# An antibody Fv against the GIY-YIG domain of UvrC

The starting design is an antibody Fv that sits with both its heavy chain (HC) and light chain (LC) against the GIY-YIG domain of UvrABC system protein C from Synechococcus sp. All structures and outcomes here are computed, and none has been measured in a lab.

Target: AEPGCYLMRDGDDRILYVGKSKTLRSRVRSYFRSRHDLSPRIRLMTRQVCEIEFIVTDSEAEALALESNLIKNHQPHFNV

Starting design: VH: EVTLKESGPALVKPTQTLTLTCTFSGFSLSTRRMRAGWIRQPPGKALEWLANIKWNDVKFYNPSLKNRLTISKDTSKNQVVLTMTNMDPVDTATYYCARAKGRIFAVWGQGTMVTVSS VL: DIQMTQSPSSLSASVGDRVTITCLASEDIFFLVAWYQQKPGKAPKLLIYAARNLFSGVPSRFSGSGSGTDYTLTISSLQPEDFATYYCQQTLDYPLTFGGGTKVEIK

Here is the predicted structure of the unmutated complex.
């Protein structure tokens, strides 16, 4: 397991989305599967992604806290 | 429309320092977030990344060229500059500057051939 | 460092053929691959970014696919102007690295 956060950025260094996962690699791969399997919002987001950053944490609790702080500080366009 | 043009010497002697300038047109370095990079290509060979610079002056260098590279920008002249010390004949290549979007090179200059020879 | 291994190093094909070029990364690059076309004497041009996103102005006969370590560039119907060398580039991490290139020759 590799709990942590992932940050998706566009070509101008803006953070598009922040997420967390127990399994970072598997979660990130799901955004790039067949287009017909993805919602219109996710398709719009993935067309803009130029860079992905991974931050591995020691636990799910740390991942949750980190995610909350990143969302609060950056207010990414594709986070609700 | 963004265009880039490389300028610098066509011939450099071994041990000399190479300075290359990339001038941007159609895009202002002072008013927009962007990254620029330098890539070289020896004759008949593959592309090799040299350095990137971000709008906020964060810099990244190819570690295989250790301490030989310096990248900078002059936003008032709309230019990005690469300096490479201690040139050697193996550094003979076409040198390209490019506008990066993230780590992707979206717009390239025409390139400038630099020959390193006595 | 992430090594990119491109295959084949060269190929010949006829106009109208479907051409596939493969790029293998030494570790998972999470779809962070770009593809470039370079014609003789010219600078490279971006074709594909993030594995499958077509860059503006690129003909729709070009497409990208793959996952994990294995990525492909496909030309669905080869045209005479597609004579060029093609390069992949991983965009996951520094140092940025390119494949060795694939030269496409038209019969």
């Amino acid at each position: 397991a590799e709990p942590g956060c992932y940050l998706m950025r566009d070509g101008d260094d803006r953070i598009l989305y922040v997420g967390k996962s127990k399994t970072l690699r598997s979660r990130v791969r799901s955004y790039f599967r067949s287009r017909h399997d993805l919602s219109p919002r996710i398709r719009l987001m993935t067309r803009q992604v130029c860079e992905i950053e991974f931050i591995v944490t020691d636990s799910e609790a740390e991942a949750l806290a980190l995610e909350s702080n990143l969302i609060k500080n950056h207010q990414p366009h594709f986070n609700v | 429309e963004v265009t880039l043009k490389e300028s610098g010497p066509a011939l450099v002697k071994p041990t000399q320092t190479l300075t290359l300038t990339c001038t941007f047109s159609g895009f202002s370095l002072s008013t927009r977030r962007m990254r620029a990079g330098w890539i070289r290509q020896p004759p008949g060979k593959a592309l090799e990344w040299l350095a990137n610079i971000k709008w906020n002056d964060v810099k990244f260098y190819n570690p295989s060229l250790k301490n030989r590279l310096t990248i900078s920008k002059d936003t008032s002249k709309n230019q990005v500059v690469l300096t490479m010390t201690n040139m050697d004949p193996v550094d003979t290549a076409t040198y390209y500057c490019a506008r990066a979007k993230g780590r992707i090179f979206a717009v390239w200059g025409q390139g400038t051939m630099v020959t390193v020879s006595s | 460092d992430i090594q990119m291994t491109q295959s084949p190093s060269s190929l010949s094909a006829s106009v109208g053929d479907r051409v596939t070029i493969t790029c293998l990364a030494s570790e998972d690059i999470f779809f962070l691959v770009a593809w470039y076309q370079q014609k003789p004497g010219k600078a490279p041009k971006l074709l594909i970014y993030a594995a499958r996103n077509l860059f503006s102005g690129v003909p729709s006969r070009f497409s990208g696919s793959g996952s994990g370590t294995d990525y492909t560039l496909t030309i669905s119907s080869l045209q005479p102007e597609d004579f060029a060398t093609y390069y992949c580039q991983q965009t996951l991490d520094y140092p940025l690295t390119f494949g060795g290139g694939t030269k496409v020759e038209i019969k």

Numbering is sequential along each chain. Binder residues carry HC or LC, and unprefixed residues belong to the target.

The HC faces an acidic patch: HC R35, HC K54, HC R99, HC K101 and HC R103 form salt bridges among the loop residues D12 and D13 and the strand residue E51. Beside it, HC I104 and LC L32 rest on C50 and I52 of the same strand. The first LC loop, CDR-L1, reaches the helical residues R25, R29 and F32.

Each variant is made from the current lead and compared with it.

## The helical face and the strand

Q: LC F30 lies against R25 and F54. What does LC F30→M do?

A: Predicted binding is essentially unchanged, and the starting design remains the current lead. Methionine touches the same residues, so a flexible nonpolar chain seems able to stand in for the ring. Elsewhere, HC K101 loses its salt bridge to D12.

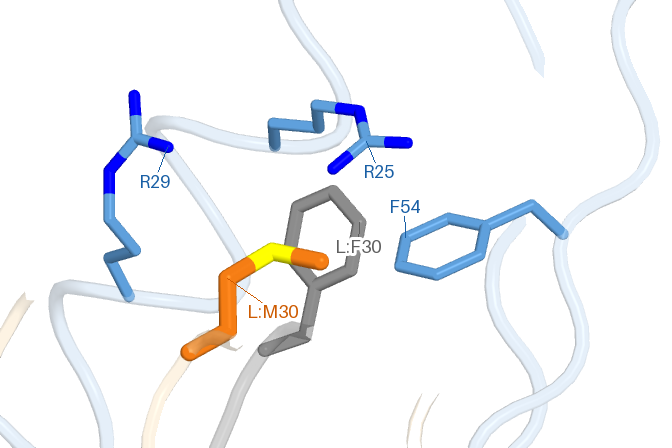
LC F30→M near R25, R29 and F54, with the old side chain gray, the new one orange and target residues blue. Dashes in these pictures mark polar contacts in a single prediction; the text counts only contacts that most of the models share.

Q: HC G102, in CDR-H3, makes a backbone-to-backbone hydrogen bond with G11. How does HC G102→A fare?

A: It scores far above the starting design and becomes the current lead. The G11 bond gives way to packing against C50, while LC L32 gains contact with C50 and LC F30 with I52. HC K54 and HC R99 lose their salt bridges, so better nonpolar coverage of the strand probably outweighs those polar links.

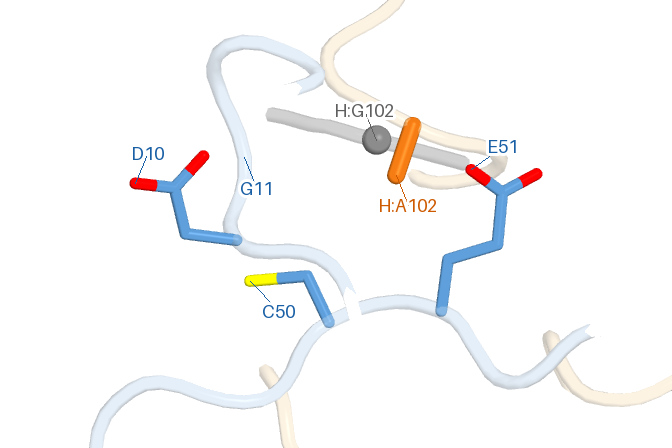
HC G102→A with D10, G11, C50 and E51.

Q: LC L92, in CDR-L3, only grazes R25, I52 and F54. What follows from LC L92→P?

A: Predicted binding is greatly reduced, so leucine stays. Proline makes no consistent target contact, and the LC F30–F32 and LC L32–C50 contacts disappear, although others form, including a backbone bond from HC A102 to G11. Proline's constrained backbone may disturb how the neighbouring loops sit.

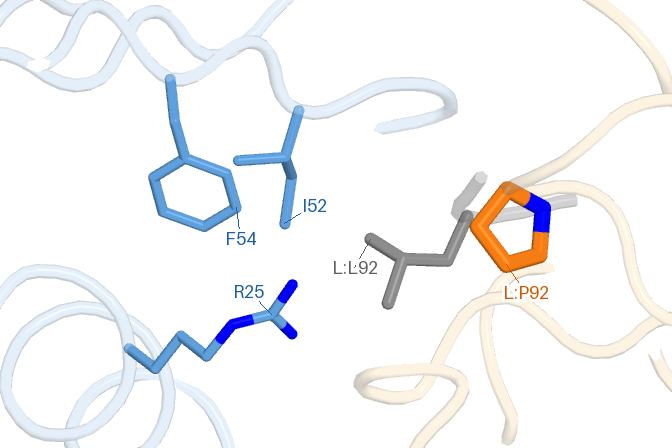
LC L92→P with R25, I52 and F54.

Q: In the current lead, LC F30 touches R25, V28, R29, F32 and I52. What happens with LC F30→K?

A: The substitution is predicted to be harmful and is dropped. Lysine keeps V28, F32 and I52 but loses both arginines, and the salt bridge from LC D28 to R29 breaks. A positive charge probably sits poorly on a nonpolar patch edged by arginines.

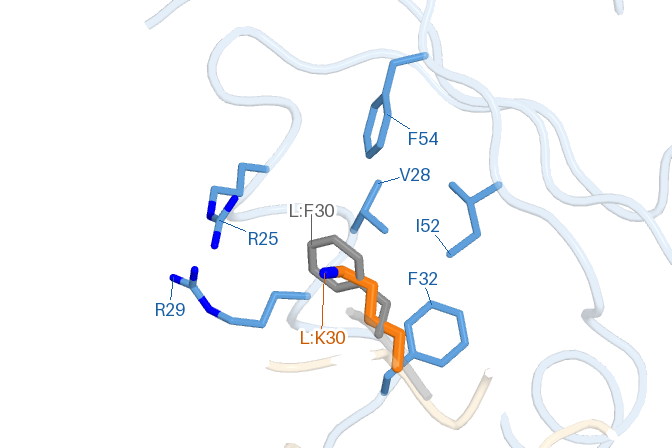
LC F30→K with R25, V28, R29, F32 and I52.

## CDR-H3 at the acidic loop

Q: HC K101 rests on G11 and forms a salt bridge with D12. How does HC K101→E compare?

A: This variant scores below the current lead, which keeps its lysine. Glutamate only brushes G11, the salt bridge is gone, and HC I104 loses its packing against C50. Repulsion from D12 is a likely cause.

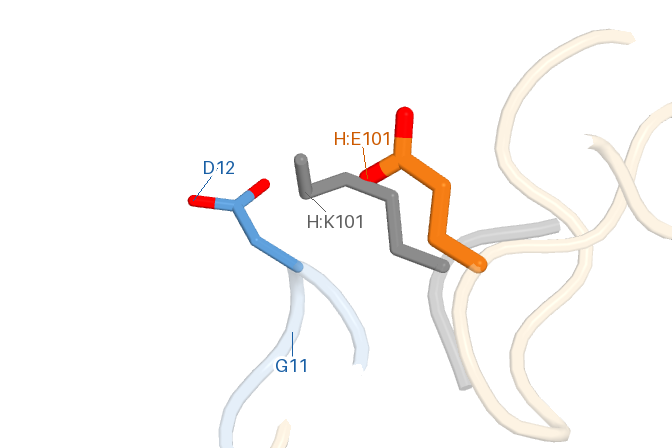
HC K101→E with G11 and D12.

Q: HC A102 sets its methyl group against C50. What is the effect of HC A102→Q?

A: Predicted binding is reduced, and alanine is retained. Glutamine hydrogen-bonds to D13 and the D10 backbone and leans on E51, but gives up C50. Polar groups must shed water to make such bonds, which may be why a compact nonpolar contact serves better here.

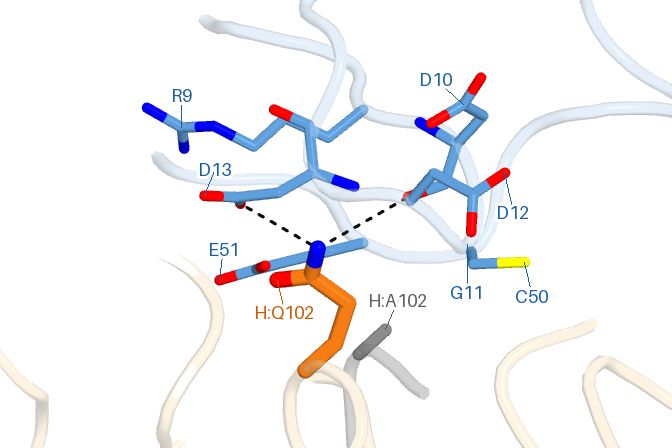
HC A102→Q with D10, D13, C50 and E51.

## The light-chain loops

Q: LC F30 spans R25, V28, R29, F32 and I52. What comes of the smaller side chain in LC F30→V?

A: The change is predicted to be harmless, but brings no gain and is not kept. Valine holds V28, R29 and F32 without reaching R25 or I52. Nearby, LC E27 replaces LC D28 as the salt-bridge partner of R29, and LC D93 pairs with R25, perhaps offsetting the lost packing.

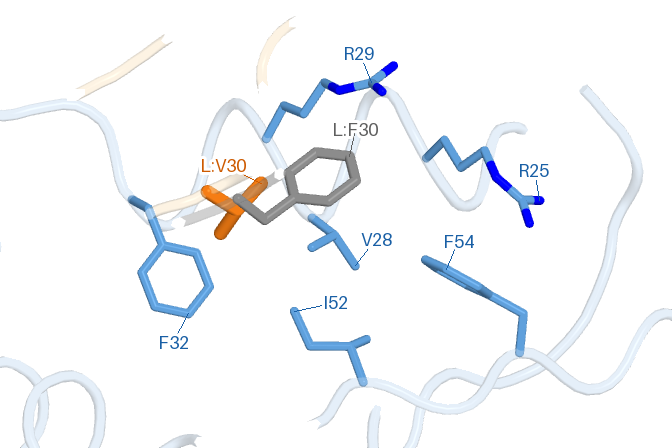
LC F30→V with R25, V28, R29, F32 and I52.

Q: With LC F30 on that same patch, what does LC F30→M do now that HC A102 is present?

A: Predicted binding is improved, and this variant becomes the current lead. Methionine contacts V28, R29, F32 and I52. LC E27 takes over the salt bridge to R29, while LC D28 gains a backbone hydrogen bond to R29 and a salt bridge with R33. Methionine may suit the site because it reaches I52, unlike valine, and lacks lysine's charge. Its neutral result in the starting design suggests that the benefit depends on the fit that comes with HC A102.

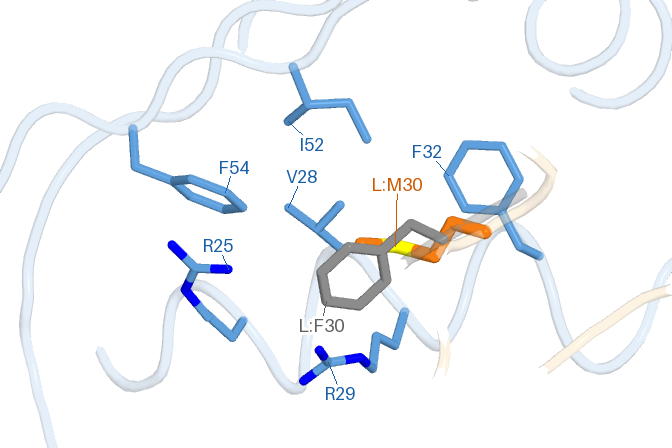
LC F30→M with R25, V28, R29, F32 and I52.

Q: LC F55, in CDR-L2, has no lasting contact with the target. How does LC F55→Q fare?

A: It scores about level with the current lead and is not carried forward. Glutamine also stays clear of the target, which probably explains the result. The backbone bond from LC D28 to R29 is lost at no evident cost.

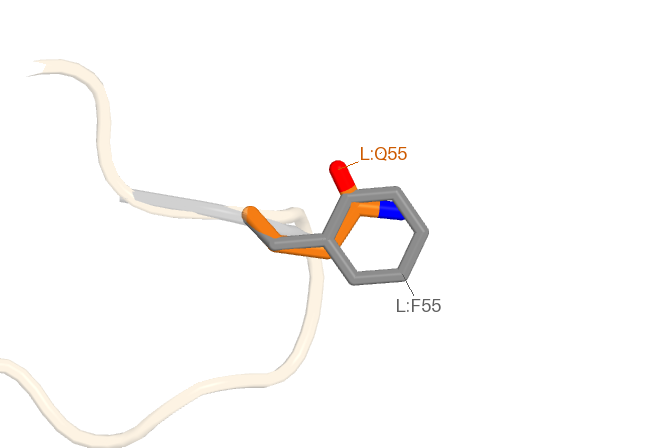
LC F55→Q, with no target residue near enough to draw.

Q: LC L92 now lightly brushes R25 and R29. What follows from LC L92→H?

A: The variant scores far below the current lead and is set aside. Histidine only skims R25. LC E27 loses its salt bridge to R29, and LC D28 trades its packing and backbone bond there for salt bridges with R25 and R29. The position's own contacts do not explain so large a drop. Since proline also fares badly, leucine may help hold CDR-L1 in place.

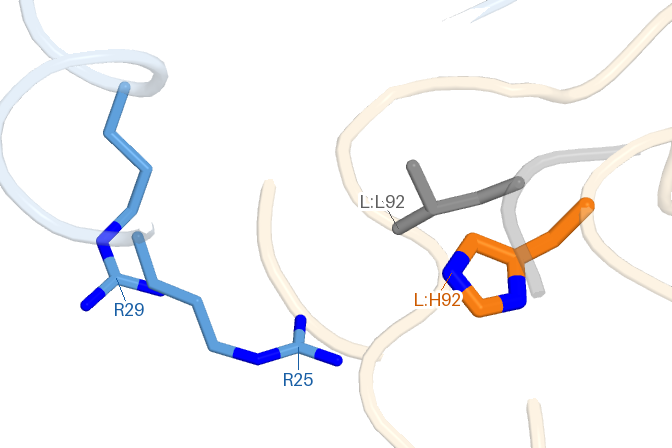
LC L92→H with R25 and R29.

## Around C50 and R47

Q: HC I104, in CDR-H3, makes only marginal contact with C50 in the current lead. What happens with HC I104→F?

A: The substitution is predicted to be helpful, and the variant becomes the current lead. Phenylalanine settles against C50, with no contacts changing elsewhere. The larger ring probably fills space that isoleucine leaves open over this nonpolar residue.

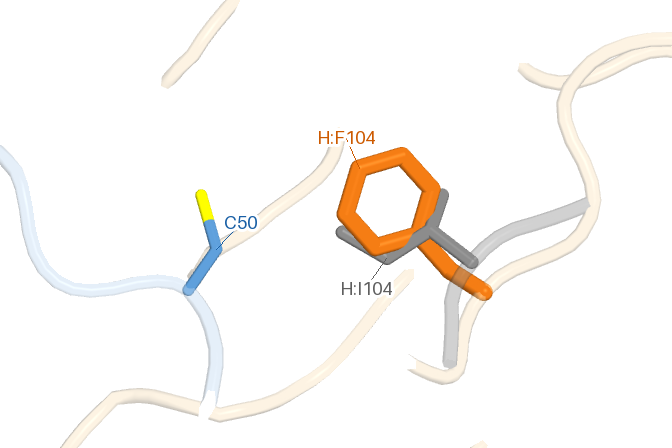
HC I104→F with C50.

Q: LC N53, in CDR-L2, just reaches R47. What does the longer amide of LC N53→Q do?

A: Predicted binding is about unchanged, so asparagine stays. Glutamine meets R47 just as faintly, and the extra length appears to find no new partner.

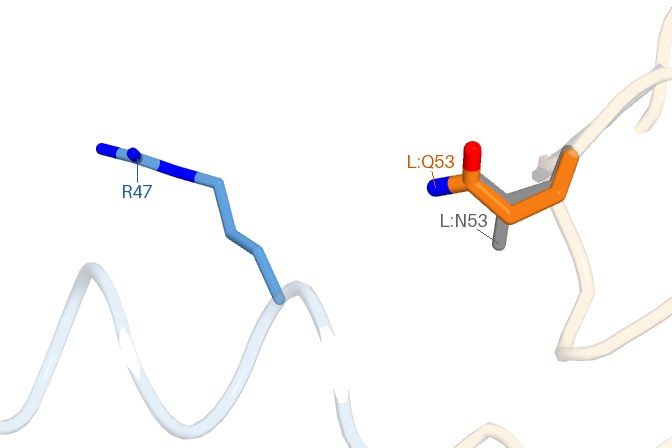
LC N53→Q with R47.

## Charge pairs in CDR-L1 and CDR-H1

Q: LC E27 forms a salt bridge with R29. How does LC E27→D compare?

A: The two score about the same, and the current lead stands. Aspartate keeps the salt bridge, though LC D28 loses its backbone bond to R29. The long, flexible arginine can presumably meet either acid.

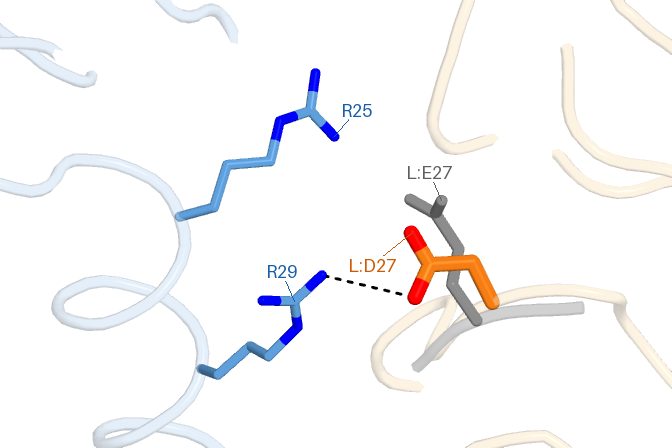
LC E27→D with R25 and R29.

Q: HC R35, in CDR-H1, forms salt bridges with D13 and E51 but lies near the like-charged R9. What is the effect of HC R35→M?

A: Predicted binding is reduced, so arginine is kept. Methionine finds no stable contact, and new links to D13 from HC K54 and HC W55 do not make up the difference. Pairing with the acids seems worth more than relief from R9.

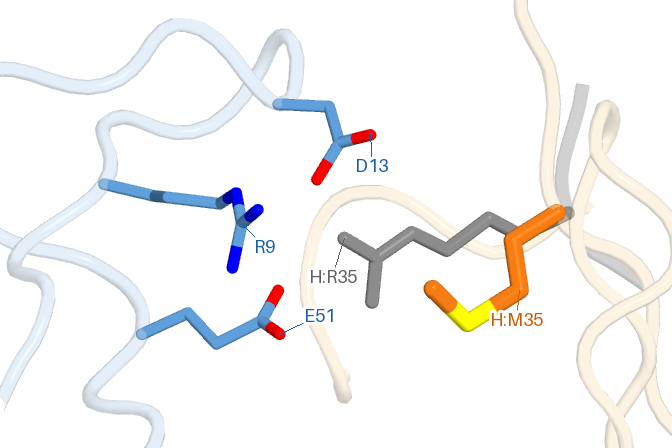
HC R35→M with R9, D13 and E51.

Q: LC E27 still pairs with R29. What happens when LC E27→Y removes its charge?

A: The swap is predicted to be harmless, without a gain, and is not adopted. Tyrosine only grazes R25 and R29, and both the salt bridge and the LC D28 backbone bond to R29 disappear. This charge pair therefore seems to contribute little.

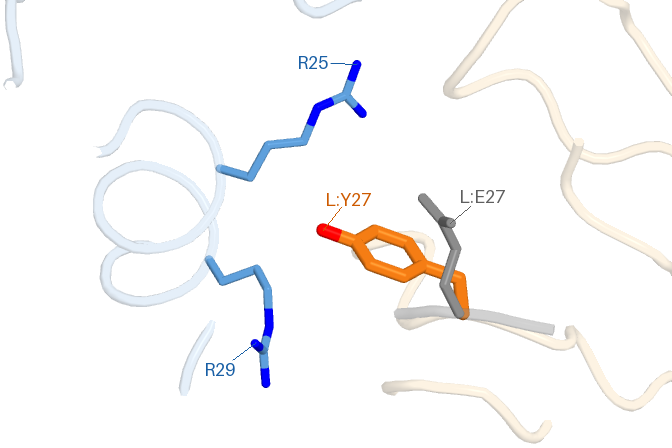
LC E27→Y with R25 and R29.

## The whole interface

The highest-ranked design carries HC G102→A + HC I104→F + LC F30→M. It scores far above the starting design, and its interface is predicted with confidence.

Final design: VH: EVTLKESGPALVKPTQTLTLTCTFSGFSLSTRRMRAGWIRQPPGKALEWLANIKWNDVKFYNPSLKNRLTISKDTSKNQVVLTMTNMDPVDTATYYCARAKARFFAVWGQGTMVTVSS VL: DIQMTQSPSSLSASVGDRVTITCLASEDIMFLVAWYQQKPGKAPKLLIYAARNLFSGVPSRFSGSGSGTDYTLTISSLQPEDFATYYCQQTLDYPLTFGGGTKVEIK

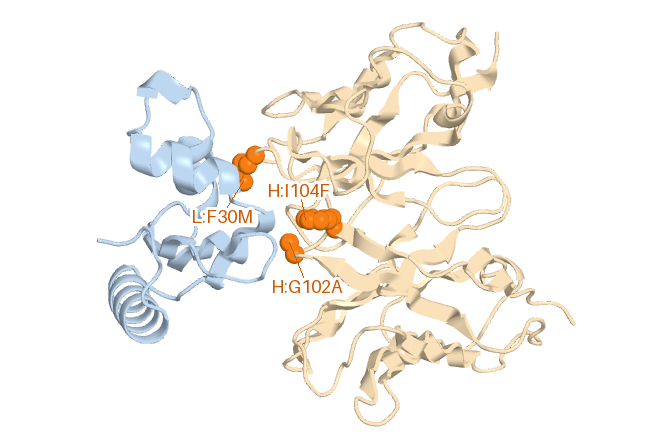
The final complex, with the target pale blue, the binder pale orange and the side chains that differ from the start as orange spheres.

The predictions favor a binder that covers C50 and I52 with nonpolar side chains of suitable size. At HC 102, alanine ranks above both glycine and the longer, polar glutamine, while HC 104 benefits from phenylalanine's bulk. LC L32 and LC Y49 complete that cover. With HC A102 in place, methionine is the favored residue at LC 30, linking I52 to V28, R29 and F32.

At the acidic patch, the predictions favor positive charge: HC R35 for D13 and E51, and HC K101 for D12. HC R103 also pairs with E51, though no variant tests it. LC 27, LC 53 and LC 55 tolerate the substitutions tried.

The changes to avoid, as modelled, are lysine at LC 30, an acid at HC 101, a long polar side chain at HC 102 and loss of the charge at HC 35. LC L92 is also best left alone: it hardly meets the target, yet both proline and histidine there sharply reduce predicted binding.